# Reshaping a minibinder against a phosphoribosyltransferase domain

The surface covered by this minibinder was a patchwork of helices, loops and strands, with charged side chains scattered among hydrophobic ones. It belonged to a phosphoribosyltransferase domain-containing protein from a Flavobacteriales bacterium. Every structure and outcome here is a computed prediction, and none was measured experimentally.

Target sequence: MEASMTAIPFATMPAHARVWIYKSATAFTPEQSAEIRRRGEAFTGSWVSHGDTVAAAFALLHDHFLVIAADLADMVICGGSVDKSVQMIKGLERDLGLNLTDRMVVLHEADGGIRACRMNELEALIKTGVINGDTIVFDDLVATKGDLDTRFRTALRNTWMSRYL

Starting binder: MSEEEARAALEVLRRVRESLSEILRAVEDFIQTAEEEGGGVSQEGMNDLRFIQRMLQVMIQDIYDAEEALQ

Two binder helices met the target, the first through a few salt bridges and the second through a long run of polar and nonpolar contacts. Each variant was made from the running best and compared with it. All substitutions are in the binder.

## E28D/R50M

E28D/R50M was predicted to diminish binding and was dropped. Glu28 in the first helix had paired with the target's Arg18, while Arg50 in the second lay against target Trp160, near the like charge of Arg151. The variant could not be placed reliably, and neither substitution could be singled out.

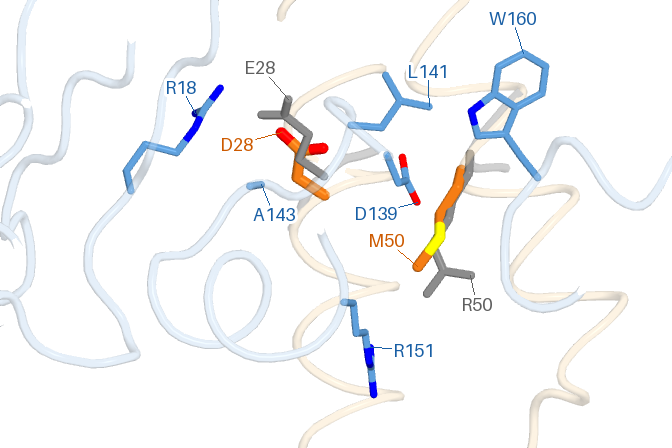
E28D/R50M near target Arg18, Arg151 and Trp160, with old side chains in gray, new ones in orange and target residues in blue. Dashes in these pictures mark polar contacts in a single prediction; the description keeps to bonds found in a majority of the models.

## E68D

Shortening Glu68 with E68D was predicted to be tolerated. Near the end of the second helix, aspartate kept the salt bridge to target Lys90 and also rested against it, so either acid apparently served. The running best stayed unchanged.

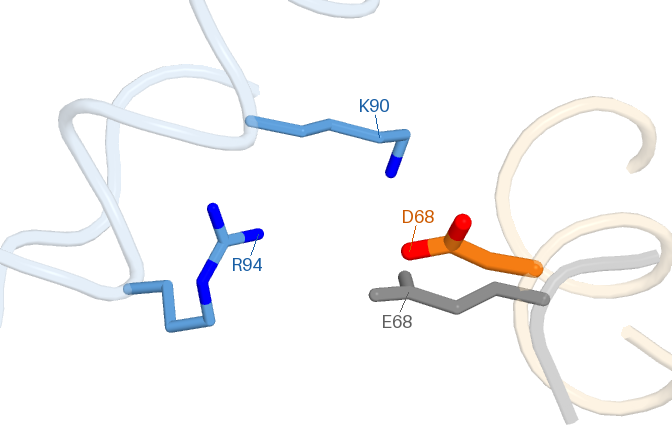
E68D with target Lys90 and Arg94.

## Q43K

Q43K was predicted to be advantageous and became the running best. Gln43, in the second helix, had no steady partner, whereas lysine donated a hydrogen bond to the backbone of target Arg157. The binder's Phe51, Arg54 and Val58 also gained packing against target Met119, Arg103 and Met104, respectively, so the benefit may have come from better seating of the helix.

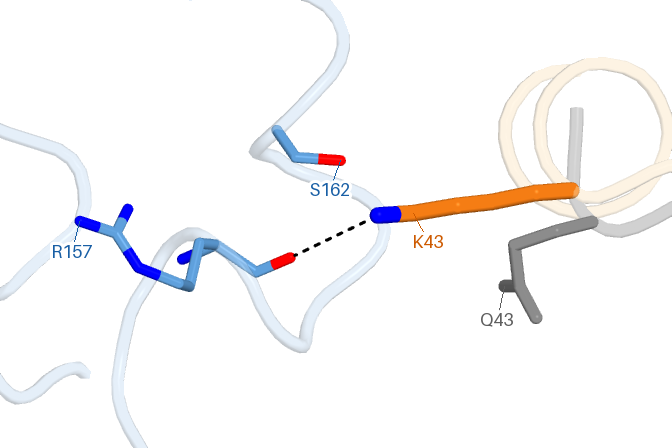
Q43K with target Arg157 and Ser162.

## E28R

The charge reversal E28R was predicted to make little difference and was not kept. It replaced the salt bridge to target Arg18 with two neighboring positive charges, and the binder's Lys43 lost its hydrogen bond. Neither lost interaction seemed essential.

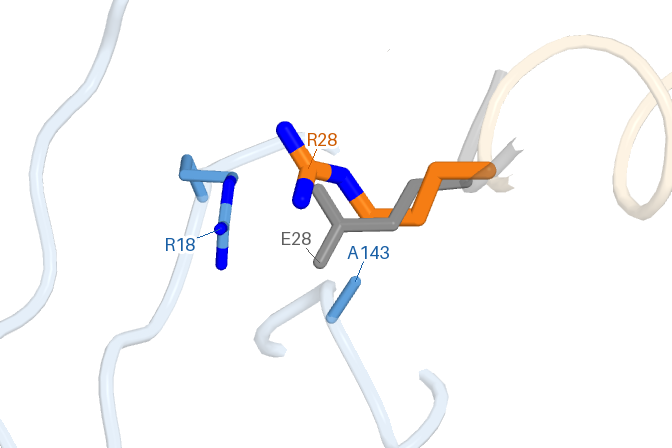
E28R with target Arg18 and Ala143.

## Q53M/Q57W

Q53M/Q57W was predicted to be severely damaging and was discarded. These glutamines, midway along the second helix, had leaned on target Leu141 and Arg103, respectively. No dependable complex emerged; tryptophan's bulk or the loss of the polar amides could have been responsible.

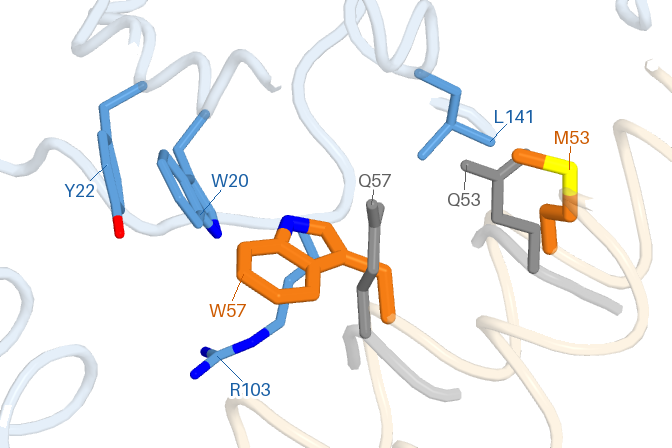
Q53M/Q57W with target Trp20, Tyr22, Arg103 and Leu141.

## V58Y

V58Y was predicted to diminish binding sharply, and valine stayed. Val58 had nestled against Arg103 and Met104 in a target loop. With tyrosine the binder's position became uncertain, suggesting too little room there for an aromatic ring.

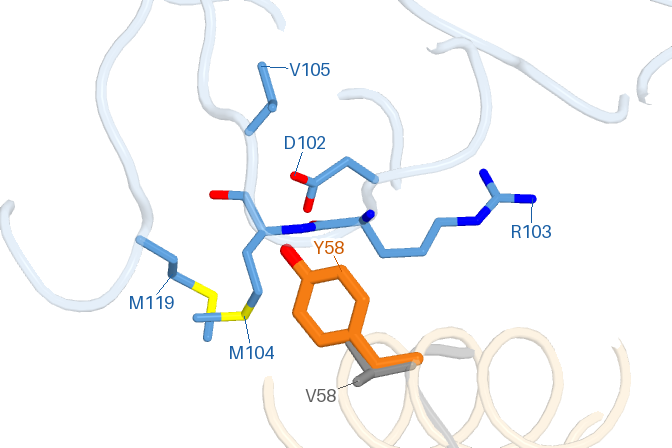
V58Y, laid onto the earlier design's pose, with target Arg103, Met104 and Met119.

## R54V/V58L

Combining R54V/V58L was predicted to be very damaging, so the pair was set aside. Arg54 had formed a salt bridge with target Asp140, hydrogen-bonded to the Arg103 backbone and packed against Arg103, Met119 and Leu141. Valine could offer neither those polar bonds nor the same reach, and leucine may have crowded position 58. No convincing arrangement was found to distinguish these explanations.

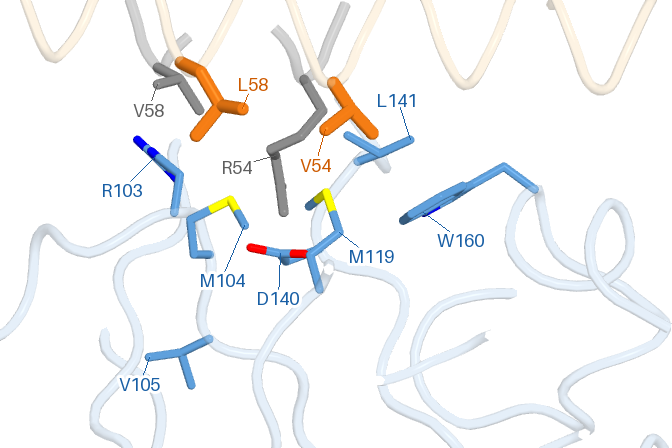
R54V/V58L with target Arg103, Met104, Asp140 and Leu141.

## E68V

E68V was predicted to diminish binding and was rejected. Valine removed the carboxylate that had paired with target Lys90, and the model no longer settled on a binding mode. Since aspartate had been tolerated, charge probably mattered more here than length.

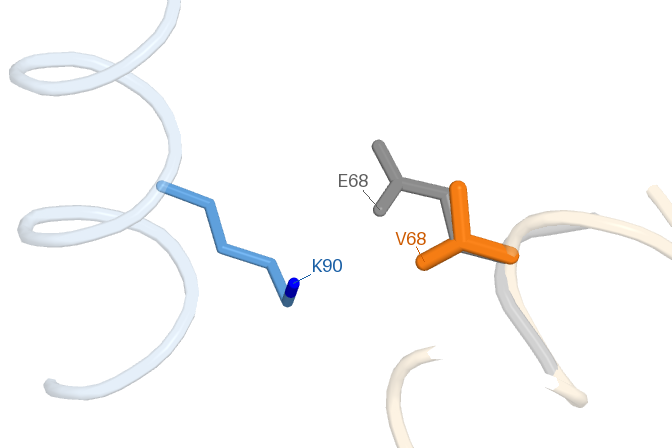
E68V, laid onto the earlier design's pose, with target Lys90.

## K43V/R50D

K43V/R50D was predicted to be highly damaging and went no further. Lys43 had bonded to the backbone of target Arg157, and Arg50 had stretched across target Leu141 and Trp160. An aspartate might have complemented the target's nearby Arg151, but would offer little packing surface. The complex was too uncertain to apportion the loss.

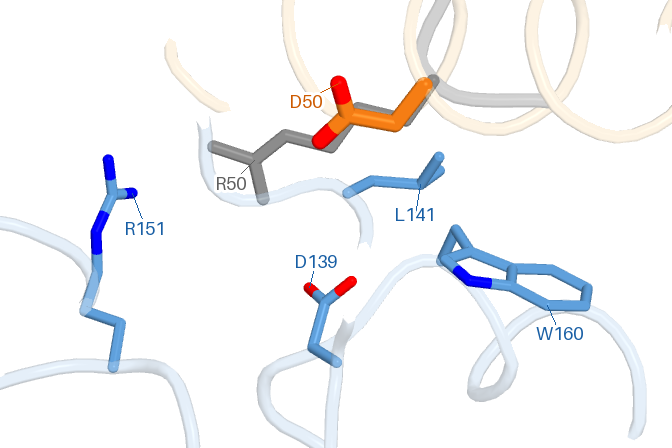
R50D with target Leu141, Arg151 and Trp160.

## E18R/E28I

E18R/E28I was predicted to boost binding, and both were carried forward. In the first helix, Glu18 had lacked a steady contact; arginine reached the target's Gly79 and formed a salt bridge with its Asp83. Ile28 traded the bridge to the target's own Arg18 for nonpolar contact with its Ala143. Either could have helped, and the gain came although the binder's Lys43 and Met55 lost contacts.

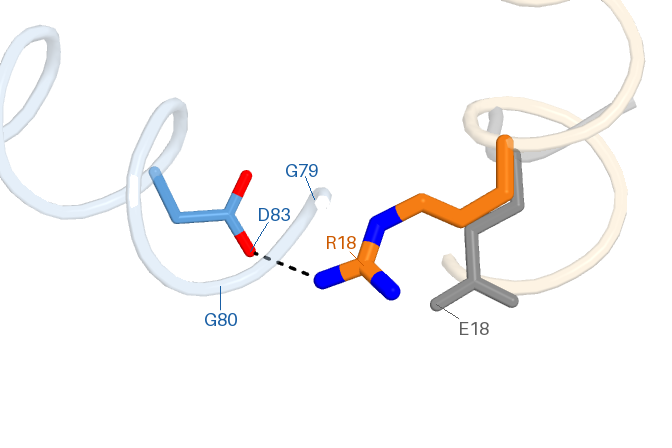
E18R with target Gly79, Gly80 and Asp83.

## R18H/R50Y

A large drop in binding was predicted for R18H/R50Y, which was not retained. The binder's Arg18 had engaged target Gly79 and Asp83, and its Arg50 had covered target Leu141 and Trp160. No trustworthy pose remained. Histidine, shorter and mostly neutral, would be a poor partner for the acid, though the tyrosine may also have fitted badly.

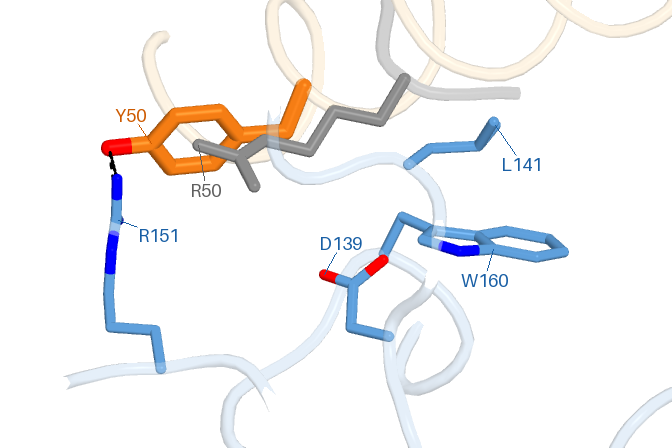
R50Y with target Leu141, Arg151 and Trp160.

## R18N/R25Y

R18N/R25Y was predicted to diminish binding greatly and was abandoned. Asparagine removed the charge facing target Asp83, while Arg25, also in the first helix, had had no stable contact to lose. The binder could not be located with confidence. Both replacements of its Arg18 had now fared badly, which hinted at a role for that salt bridge, though neither was made alone.

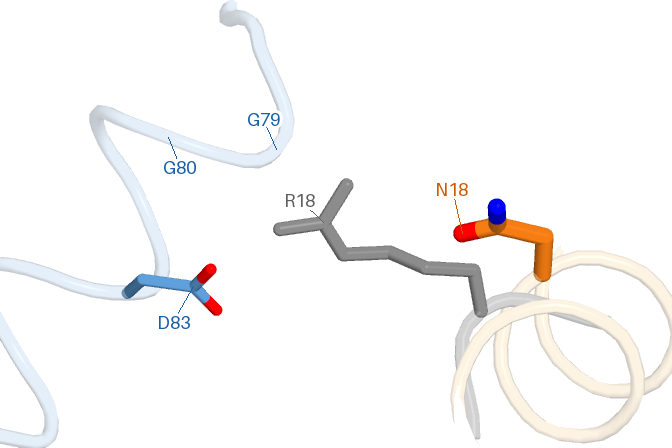
R18N with target Gly79, Gly80 and Asp83.

## R17Q

R17Q was predicted to be strongly damaging, and arginine was kept. Arg17 had supplied the first helix's other salt bridge to target Asp83, and with neutral glutamine the complex became ill defined. The neighboring binder Arg18 apparently could not compensate.

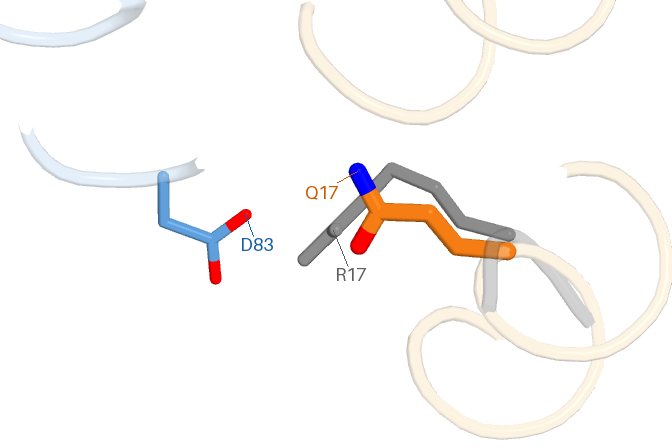
R17Q, laid onto the earlier design's pose, with target Asp83.

## S21Q/E68D

Together, S21Q/E68D were predicted to be advantageous and entered the running best. Ser21 in the first helix had no steady contact, and glutamine only grazed target Val82 and Asp83. Asp68 preserved the bridge to target Lys90 and added packing, as it had earlier without benefit. These small changes did not clearly explain the gain, and S21Q was never tried alone.

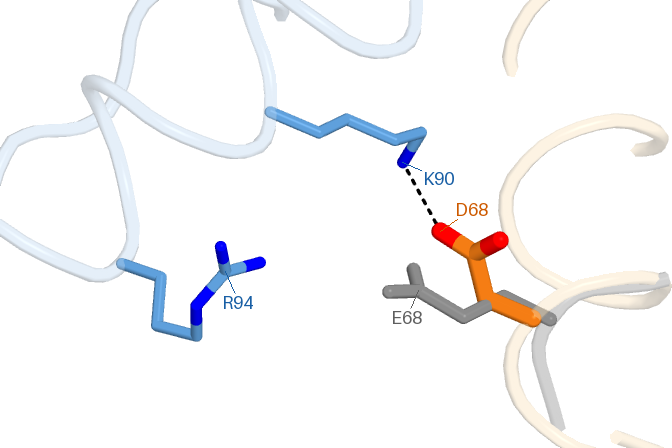
E68D with target Lys90 and Arg94.

## Q61F

Q61F was predicted to boost binding and was adopted. Gln61 in the second helix had touched only target Thr101, but phenylalanine also reached Tyr22, Val86 and Arg103. The ring probably filled a partly hydrophobic hollow that the amide had left open. Packing against target Lys90 shifted from the binder's Asp68 to its Tyr64.

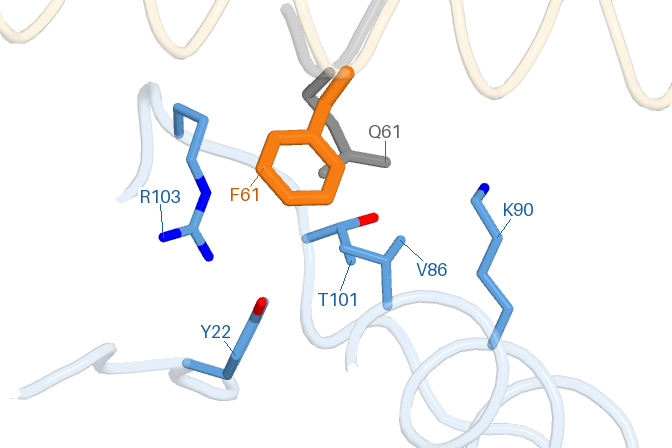
Q61F with target Tyr22, Val86, Thr101 and Arg103.

## R54L/F61I

R54L/F61I was predicted to be tolerated, leaving the running best in place. Leu54 gave up arginine's polar bonds but lay against target Arg103, Met104, Leu141 and Trp160, while Ile61 retained only target Thr101. The binder's Arg50 and Gln57 gained hydrogen bonds. These gains, with relief of repulsion from target Lys23 and Arg103, may have offset the losses. The bridge to target Asp140 was thus dispensable in this combination.

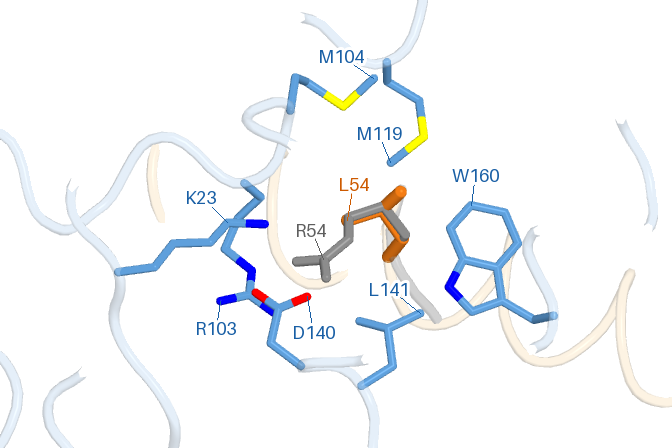
R54L with target Arg103, Met104, Asp140, Leu141 and Trp160.

## N47S

N47S was predicted to leave binding about the same and was not taken up. Asn47, early in the second helix, had rested on target Trp160 and hydrogen-bonded to Ser162. Serine bonded to target Arg163 instead, perhaps an even exchange, although the binder's Phe51 lost touch with target Trp160.

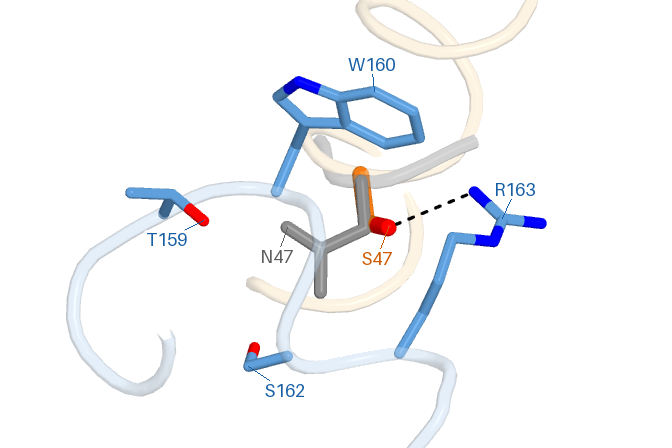
N47S with target Trp160, Ser162 and Arg163.

## N47I

N47I was predicted to be tolerated, so asparagine remained. Isoleucine lost the hydrogen bond to target Ser162 but lay against Trp160 and Arg163, and the binder's Asp48 lost its salt bridge to the latter. Position 47 seemed able to work through either packing or hydrogen bonding.

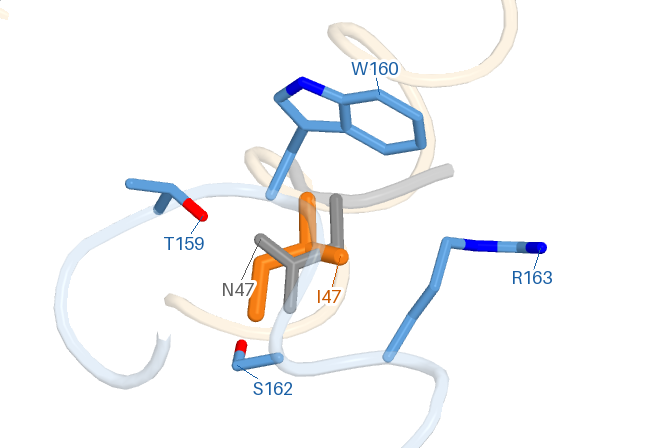
N47I with target Trp160, Ser162 and Arg163.

## N47G/Y64R

N47G/Y64R was predicted to be damaging and was not kept. Gly47 only brushed target Trp160 and Arg163, and the binder's Phe51 lost contact with that tryptophan. Tyr64 had hydrogen-bonded to target Asp83 and packed against Val86 and Lys90; arginine made a salt bridge to Asp83 and kept Val86 but lost Lys90. Reduced packing at either site, or glycine's poor helix propensity, could have outweighed the new bridge.

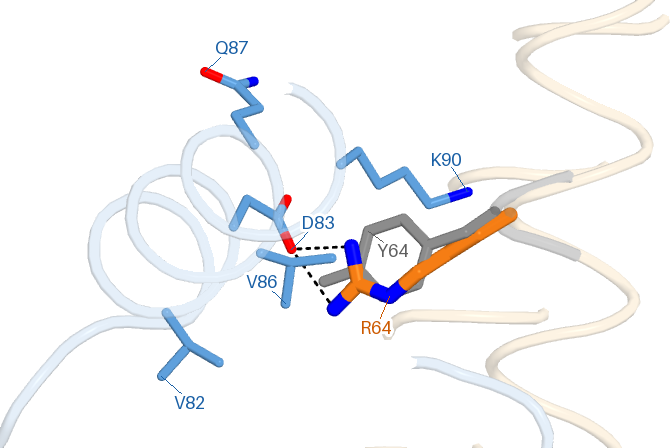
N47G/Y64R, showing position 64 with target Asp83, Val86 and Lys90.

## The resulting design

The best design carried E18R/S21Q/E28I/Q43K/Q61F/E68D. It was predicted to bind far better than the starting binder, with a confidently modelled interface.

Final binder: MSEEEARAALEVLRRVRRSLQEILRAVIDFIQTAEEEGGGVSKEGMNDLRFIQRMLQVMIFDIYDAEDALQ

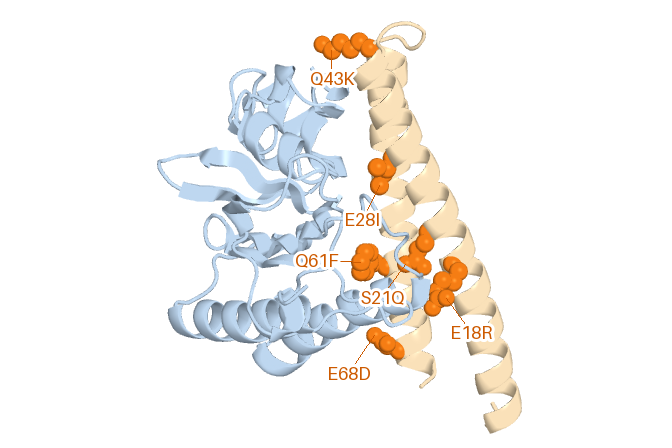
The whole final complex, with the target in pale blue, the binder in pale orange and side chains that differ from the start as orange spheres.

## What this target wants from a binder

The predictions favored complementary charges at two target residues. Asp83 was best met by binder arginines at 17 and, on less direct evidence, 18. Lys90 called for an acid at binder position 68, alongside the binder's Asp65.

Along the second helix, they favored close packing: a compact valine at 58 against target Arg103 and Met104, and phenylalanine at 61 beside target Tyr22 and Val86. The binder's Arg50, Phe51 and Tyr64 extended this contact, although 50 and 64 were changed only in pairs and 51 never. Lysine at 43 was favored over glutamine, even though its hydrogen bond did not persist.

There was latitude at binder positions 28 and 47, and 54 took arginine or, together with Ile61, leucine. The predictions argued most clearly against neutralizing 17 or 68 and against a bulky ring at 58. Paired substitutions also counselled caution over replacing the binder's Arg18, Arg50, or Gln53 and Gln57 together.